User: How can a small helical protein hold a site that mixes greasy side chains, exposed loop backbone and arginines? The target is a TIGR01244 family phosphatase from Phenylobacterium glaciei.

Target sequence: MIEFRRVTDQLSVSPQITLEDLQRAADLGFKLVINNRPDGEDAAQPTSAQVETAAKAAGLAYAYIPVRGGPTQDQVAQERSILENSEGPVLAFCRSGTRSIITWSLGEAMDGARSRDELVELGQQAGYDLNGVLPASKVRAMAAKTGDHFWLSHSNQGMKWARGPRPAGPVRRARSWPS

Starting 69-residue minibinder: MNPFEEFKEIASKYFKPGGPTFDELVENLSKLPEWIAKLFVEELKNTPPEERKKLLEERKKFWEKYYNQ

Folding the sequences together gives this model.
Amino acid sequence: MIEFRRVTDQLSVSPQITLEDLQRAADLGFKLVINNRPDGEDAAQPTSAQVETAAKAAGLAYAYIPVRGGPTQDQVAQERSILENSEGPVLAFCRSGTRSIITWSLGEAMDGARSRDELVELGQQAGYDLNGVLPASKVRAMAAKTGDHFWLSHSNQGMKWARGPRPAGPVRRARSWPS
Amino acid sequence: MNPFEEFKEIASKYFKPGGPTFDELVENLSKLPEWIAKLFVEELKNTPPEERKKLLEERKKFWEKYYNQ
Repeated sequence: MIEFRRVTDQLSVSPQITLEDLQRAADLGFKLVINNRPDGEDAAQPTSAQVETAAKAAGLAYAYIPVRGGPTQDQVAQERSILENSEGPVLAFCRSGTRSIITWSLGEAMDGARSRDELVELGQQAGYDLNGVLPASKVRAMAAKTGDHFWLSHSNQGMKWARGPRPAGPVRRARSWPS
Repeated sequence: MNPFEEFKEIASKYFKPGGPTFDELVENLSKLPEWIAKLFVEELKNTPPEERKKLLEERKKFWEKYYNQ
């Protein structure tokens, strides 16, 4: 029986699940499943369509966010929006759970919701080593550009993160000031 | 500047192009989305030069483990 590895009250991650695991997830109180594993990585792998059918049959919402290598910024934002809008706990999976927890951790770091040390600790508790995902110096250097409370900010040449409040609680101050 | 080309320029100061460490670093970085590669290049630029070789060796292990999963 595959382990659903708790990361926070709202997120658990897992290695590849079976179709039968979707009813078990529903029975444990999960409300939504995120599939981070692209179709076709392994011949025995259930497809996204099969997982969606089984998830809906179990009463779960379903999202397919296939991460190849590292996630794109759009995928990080999409997953973060799903997590923020879910009515209850979310289960995310890929082959090992690593892409799922990396995608979540990048969203947390760029939103300023948790420090690098907090993310590393939560990862370790779930069985993942996140020390290399986002070095604190890179996050702090990029965060210093636009103010005391912010996400990643850059020119309008590409990805758009805007300075904005995280729901609930104060955000962390940017480390590098003034510039 | 393209973060993949910027990485090669910096890494070539510490590992010989065409050697096994340099080639593995470049290959592994090329599998990452550009925005993530940019974060690692900025980390490298913000690291004191005397510490960069050690950092690159540690990042090689991480990229092998996590972004090839």

Model: It must cover the nonpolar surface while giving buried polar groups partners. All structures and binding outcomes here are computed predictions, not measurements. Substituted residues are the binder's, and the residues they touch are the target's.

User: The first trial is Gln69Asp. Gln69's backbone hydrogen-bonds to Arg99. Would the variant lose grip?

Model: No, its predicted grip tightens, making it the running best. Asp69 hydrogen-bonds to Ser96 and forms a salt bridge with Arg99, so a carboxylate may suit this basic patch.

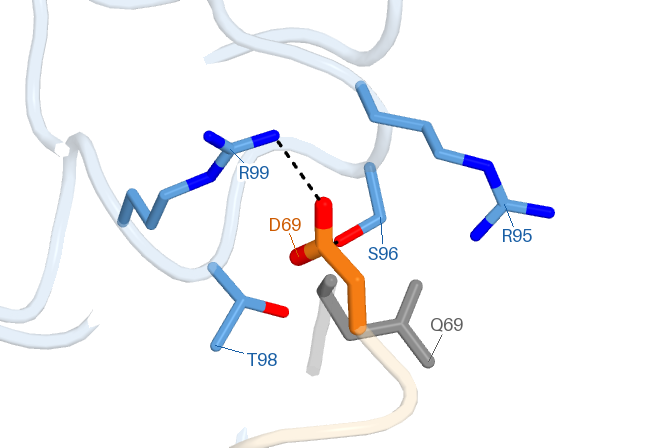
Gln69Asp near Ser96 and Arg99, with the old side chain gray, the new one orange and target residues blue. Here and below, any dashes link polar atoms that lie close in one sampled model; the text goes by what most predictions agree on, which may be fewer bonds.

User: Next come Trp35Val and Trp63Leu. Trp35 hydrogen-bonds to Pro71's backbone and lies against Thr72, Gln73, Val76, Leu106 and Met110; Trp63 has no lasting contact. How does the variant compare?

Model: It is predicted to bind far more weakly, with no reliable placement. Valine lacks the indole's breadth and NH, a plausible cause, though Trp63Leu may contribute.

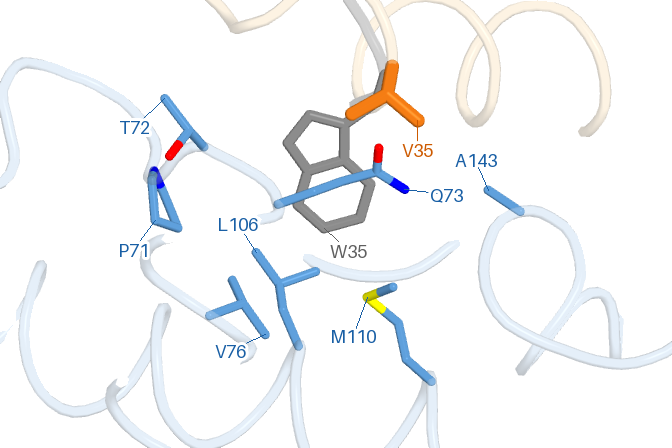
Trp35Val, overlaid on the earlier pose, near Pro71, Val76 and Leu106.

User: Ile36 touches Gly70, while Glu43 touches Pro135 and hydrogen-bonds to Ala136's backbone. Do Ile36Leu and Glu43Asp make a stronger or weaker binder?

Model: A stronger one, as modelled, and both carry forward. Leu36 reaches Leu106, while Asp43 keeps its predecessor's contacts and adds Val139. Better nonpolar packing may explain the shared gain.

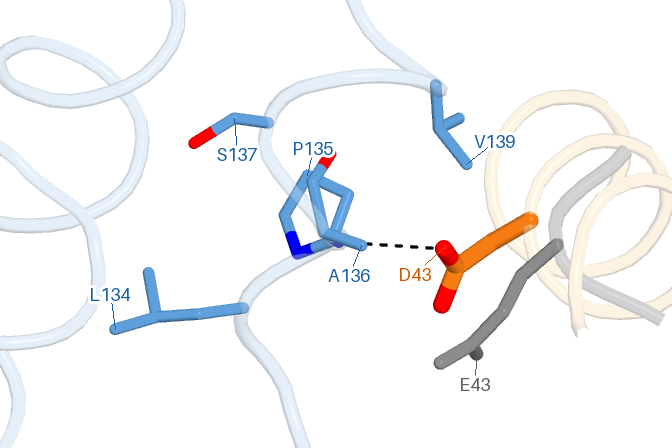
Glu43Asp near Pro135, Ala136 and Val139.

User: Leu32 grazes Gly70. Tyr66 hydrogen-bonds to Gly69's backbone and rests on Thr98, Arg99 and Ile102. Would Leu32Phe with Tyr66Gln loosen the grip?

Model: Yes, the predicted grip loosens. Phe32 settles against Gly70, but Gln66 retains only Thr98, perhaps for want of a broad ring.

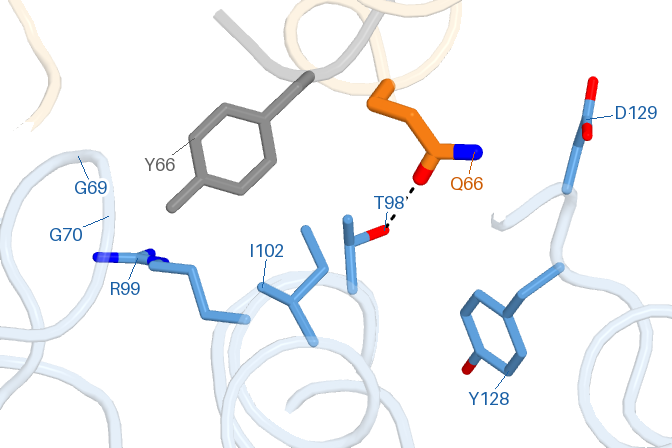
Tyr66Gln near Gly69, Thr98, Arg99 and Ile102.

User: How does Leu32Val with Leu36Phe compare? These leucines brush Gly70 and press on Leu106, respectively.

Model: Computed binding is far weaker, and no dependable pose emerges. Both replacements are hydrophobic, so shape probably matters at one or both positions.

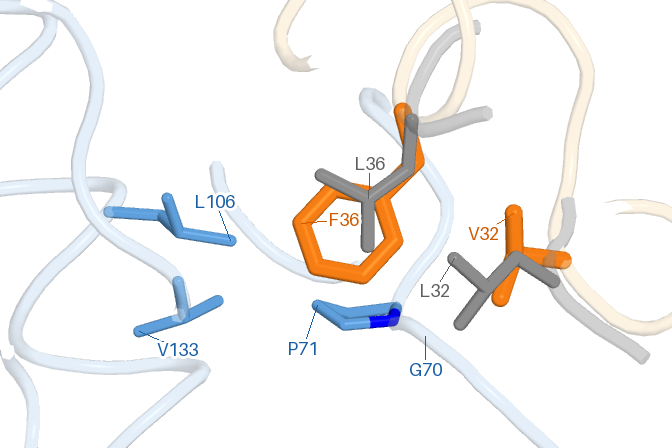
Leu36Phe and Leu32Val near Gly70, Pro71 and Leu106.

User: Leu36 meets Leu106, and Asp43 holds Pro135, Ala136 and Val139. Is Leu36Ser with Asp43Phe stronger or weaker?

Model: Far weaker in prediction, with its placement uncertain. Serine offers little nonpolar surface and phenylalanine has no side-chain hydrogen bond to offer; either could be responsible.

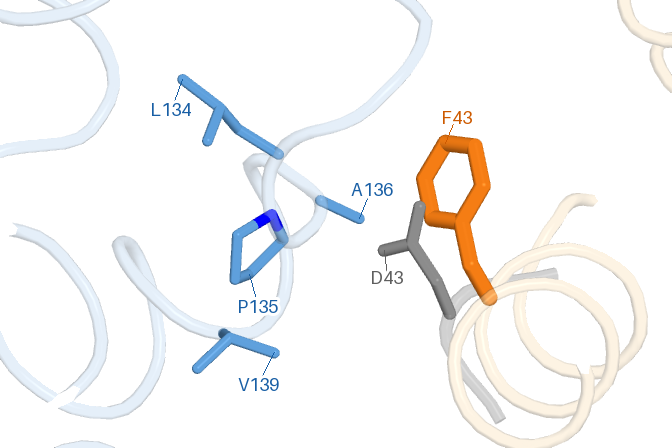
Asp43Phe near Pro135, Ala136 and Val139.

User: Would Leu36Ile with Arg59Asn lose grip? Leu36 contacts Leu106, and Arg59 leans on Gly132.

Model: Yes, the modelled grip loosens. The binder shifts, Ile36 trades Leu106 for Gly70 and Pro71, and Asn59 only grazes Gly132. Both replacements may lack the necessary reach.

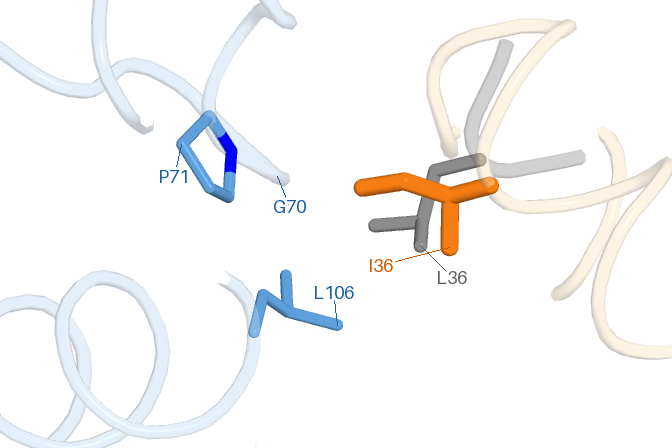
Leu36Ile near Gly70, Pro71 and Leu106.

User: How does Glu42Met with Arg59Leu compare? Glu42 has no persistent partner, and Arg59 rests on Gly132.

Model: It is expected to bind far more weakly. Met42 skims Ser137 and Leu59 skims Gly132. The binder moves and its Phe62 leaves Thr98, Ile102 and Val133, so arginine may help seat their shared helix.

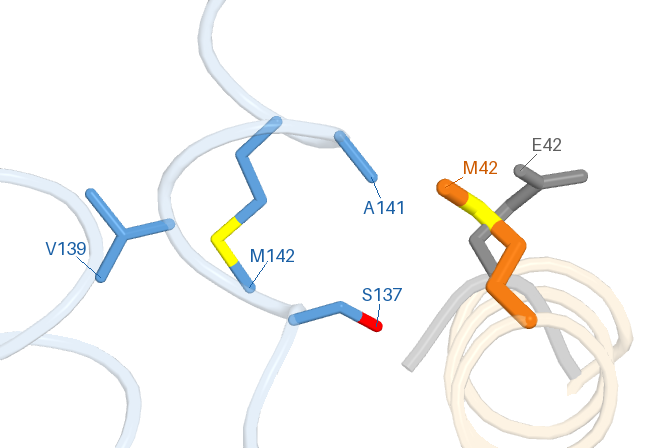
Glu42Met near Ser137, Val139 and Met142.

User: Asp43 holds Pro135, Ala136 and Val139; Asp69 now hydrogen-bonds to Arg95, Ser96 and Thr98. Is Asp43Glu with Asp69Gln stronger or weaker?

Model: Neither; predicted binding is about equal, and the running best stands. Glu43 hardly reaches Pro135, while Gln69 touches Arg95 and still bonds to Ser96. Neither aspartate seems essential with Leu36 present, which tempers the earlier charge argument.

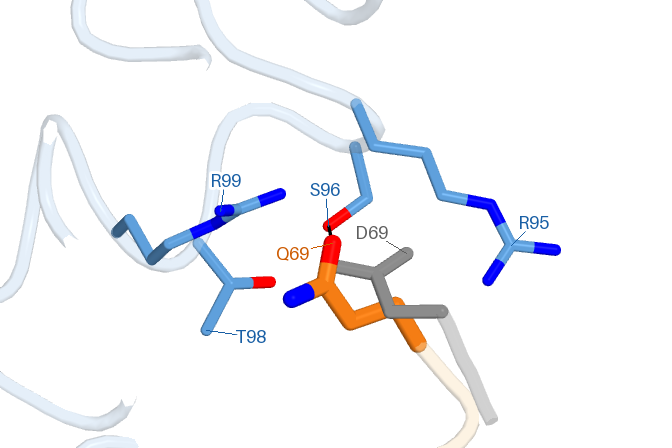
Asp69Gln near Arg95, Ser96 and Thr98.

User: Would Trp35Gln with Asp43Trp lose grip? Trp35 spans Pro71, Thr72, Gln73, Val76 and Leu106, while Asp43 sits at Pro135, Ala136 and Val139.

Model: Yes, the predicted grip loosens greatly, leaving no trustworthy pose. Glutamine cannot match the indole's surface, and Trp43 may be too bulky.

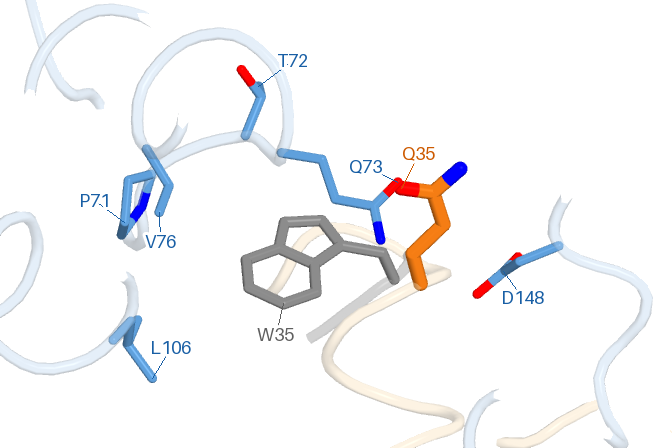
Trp35Gln, overlaid on the earlier pose, near Pro71, Val76 and Leu106.

User: From those same contacts, how does Trp35Phe with Asp43Glu compare?

Model: It is modelled to bind more weakly, in a shifted pose. Phe35 keeps only Thr72 and Gln73, and Glu43 only Pro135. Since Glu43 was tolerated in another pairing, the smaller ring and missing NH are the likelier cause.

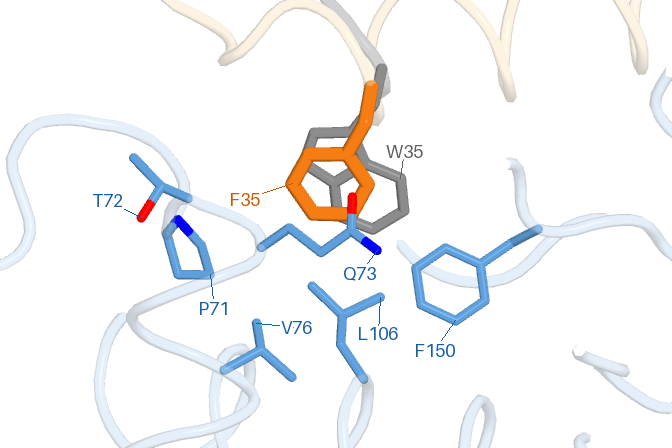
Trp35Phe near Pro71, Thr72, Gln73 and Leu106.

User: Arg59 touches Gly132, and Tyr66 spans Gly69, Thr98, Arg99 and Ile102. Is Arg59Leu with Tyr66His stronger or weaker?

Model: Far weaker, by prediction. The binder shifts, Leu59 loses contact, and His66 bonds to Asp129's backbone instead. The binder's Phe62 again leaves Thr98 and Ile102, suggesting a poorly seated helix.

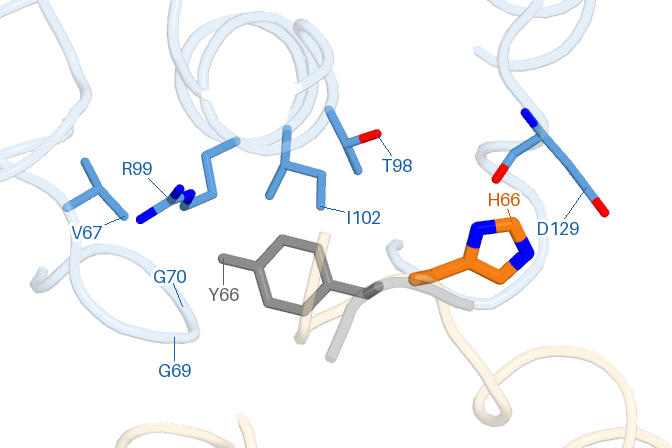
Tyr66His near Gly69, Thr98, Ile102 and Asp129.

User: Would Leu32Glu with Phe62Thr lose grip? Leu32 brushes Gly70, and Phe62 covers Thr98, Ile102, Gly132 and Val133.

Model: Yes, the computed grip loosens. Glu32 hydrogen-bonds to Gly70's backbone, but Thr62 keeps only Gly132, probably leaving nonpolar surface uncovered.

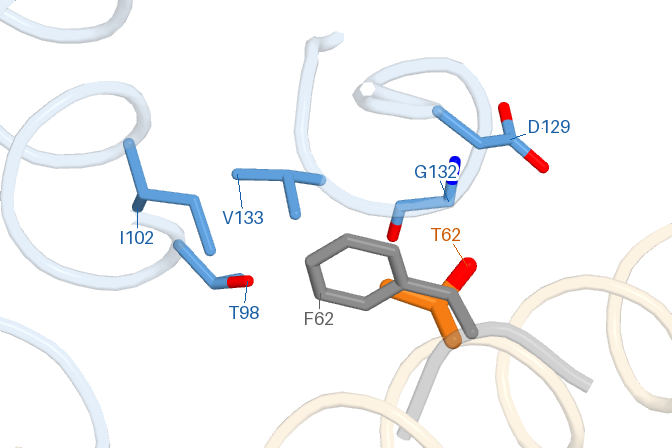
Phe62Thr near Thr98, Ile102, Gly132 and Val133.

User: Neither Asn28 nor Lys60 touches the target consistently. How does Asn28Leu with Lys60Leu compare?

Model: It is predicted to bind far more tightly and becomes the running best. Neither leucine has a steady partner, so their contacts cannot explain this; they may stabilize the binder's fold. The pose shifts, bringing binder Pro33 onto target Pro71 and binder Asn46 onto target Val139.

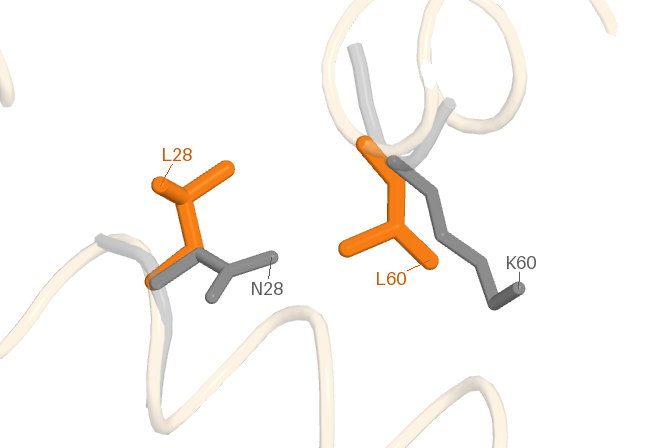
Asn28Leu and Lys60Leu, with the old binder overlaid on the new pose.

User: Lys31 and Glu34 also lack regular partners. Is Lys31Arg with Glu34Arg stronger or weaker?

Model: Neither; modelled binding is about the same, so they are not kept. The pose moves, but neither arginine finds a lasting contact, probably because both face solvent.

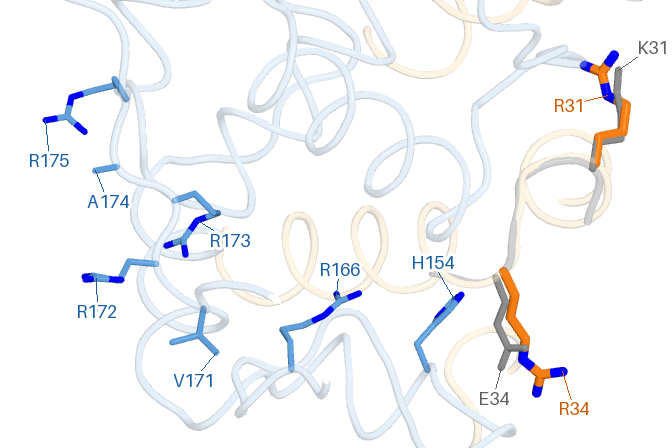
Glu34Arg and Lys31Arg with target Arg166, Arg172 and Arg173.

User: Leu32 now has no stable target contact. Would Leu32Asp lose grip?

Model: Yes, the predicted grip loosens greatly. Asp32 finds no partner either, but the binder's neighboring Pro33 leaves Gly70, Pro71 and Thr72. Leucine probably shapes this binder loop, consistent with the setbacks in every pairing that replaced it.

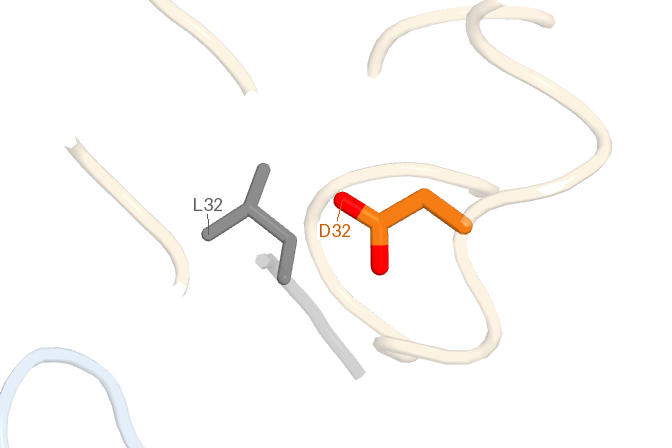
Leu32Asp, with the old binder overlaid on the new pose.

User: Glu42 skims Val139. Asp69 forms a salt bridge with Arg95 and hydrogen-bonds to Ser96 and Thr98. How does Glu42Gln with Asp69Tyr compare?

Model: It is expected to bind far more weakly, in an altered pose. Gln42 touches Ala143. Tyr69 rests on Ser96 and bonds to Arg95 through its own backbone, but the salt bridge and the bonds to Ser96 and Thr98 disappear. A bulky ring may fit this polar spot poorly, though Glu42Gln could contribute.

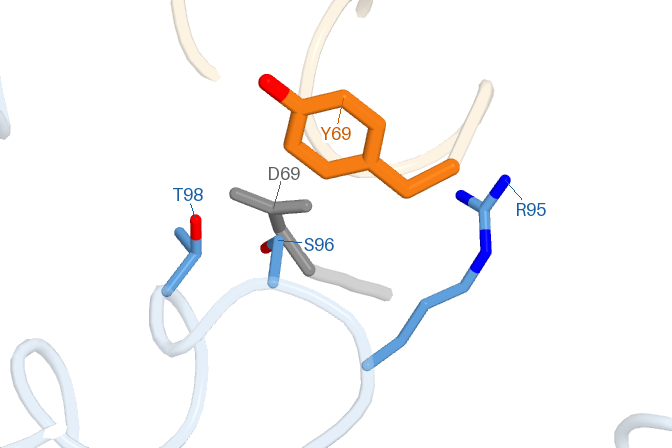
Asp69Tyr near Arg95, Ser96 and Thr98, with the old binder overlaid on the new pose.

User: Which design is best overall, and what does this target want?

Model: The best carries Asn28Leu, Ile36Leu, Glu43Asp, Lys60Leu and Gln69Asp. It is predicted to bind far better than the start, with a confidently modelled interface.

Its sequence: MNPFEEFKEIASKYFKPGGPTFDELVELLSKLPEWLAKLFVEDLKNTPPEERKKLLEERLKFWEKYYND

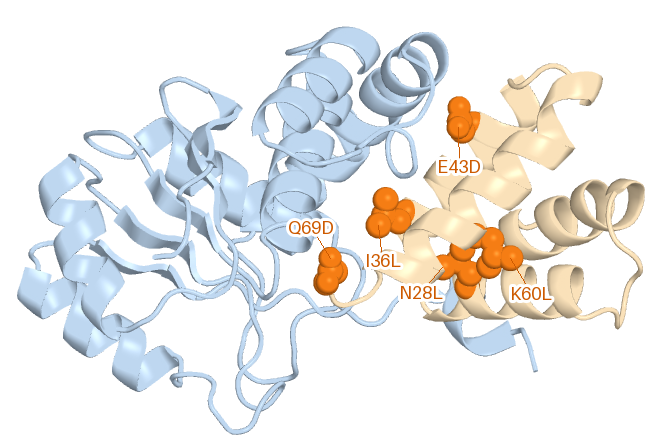
The final complex, with the target pale blue, the binder pale orange and substituted side chains as orange spheres.

The predictions favor tryptophan at binder position 35, bonding to target Pro71's backbone and covering Val76 and Leu106, with binder Leu36 alongside. Binder Phe62, Trp63 and Tyr66 supply rings over the target's Thr98, Ile102 and Val133, while binder Arg59 bonds to target backbone around Gly132. Position 43 suits an acid near target Ala136, and position 69 suits aspartate or glutamine near target Ser96. Leucines are favored at 32 and, as a pair, at 28 and 60, apparently for structural support.

Most substitutions came in pairs, so individual blame is tentative, but the predictions argue against shrinking the aromatic residues, replacing Leu36 or Arg59, putting rings at 43 or 69, and above all placing aspartate at 32.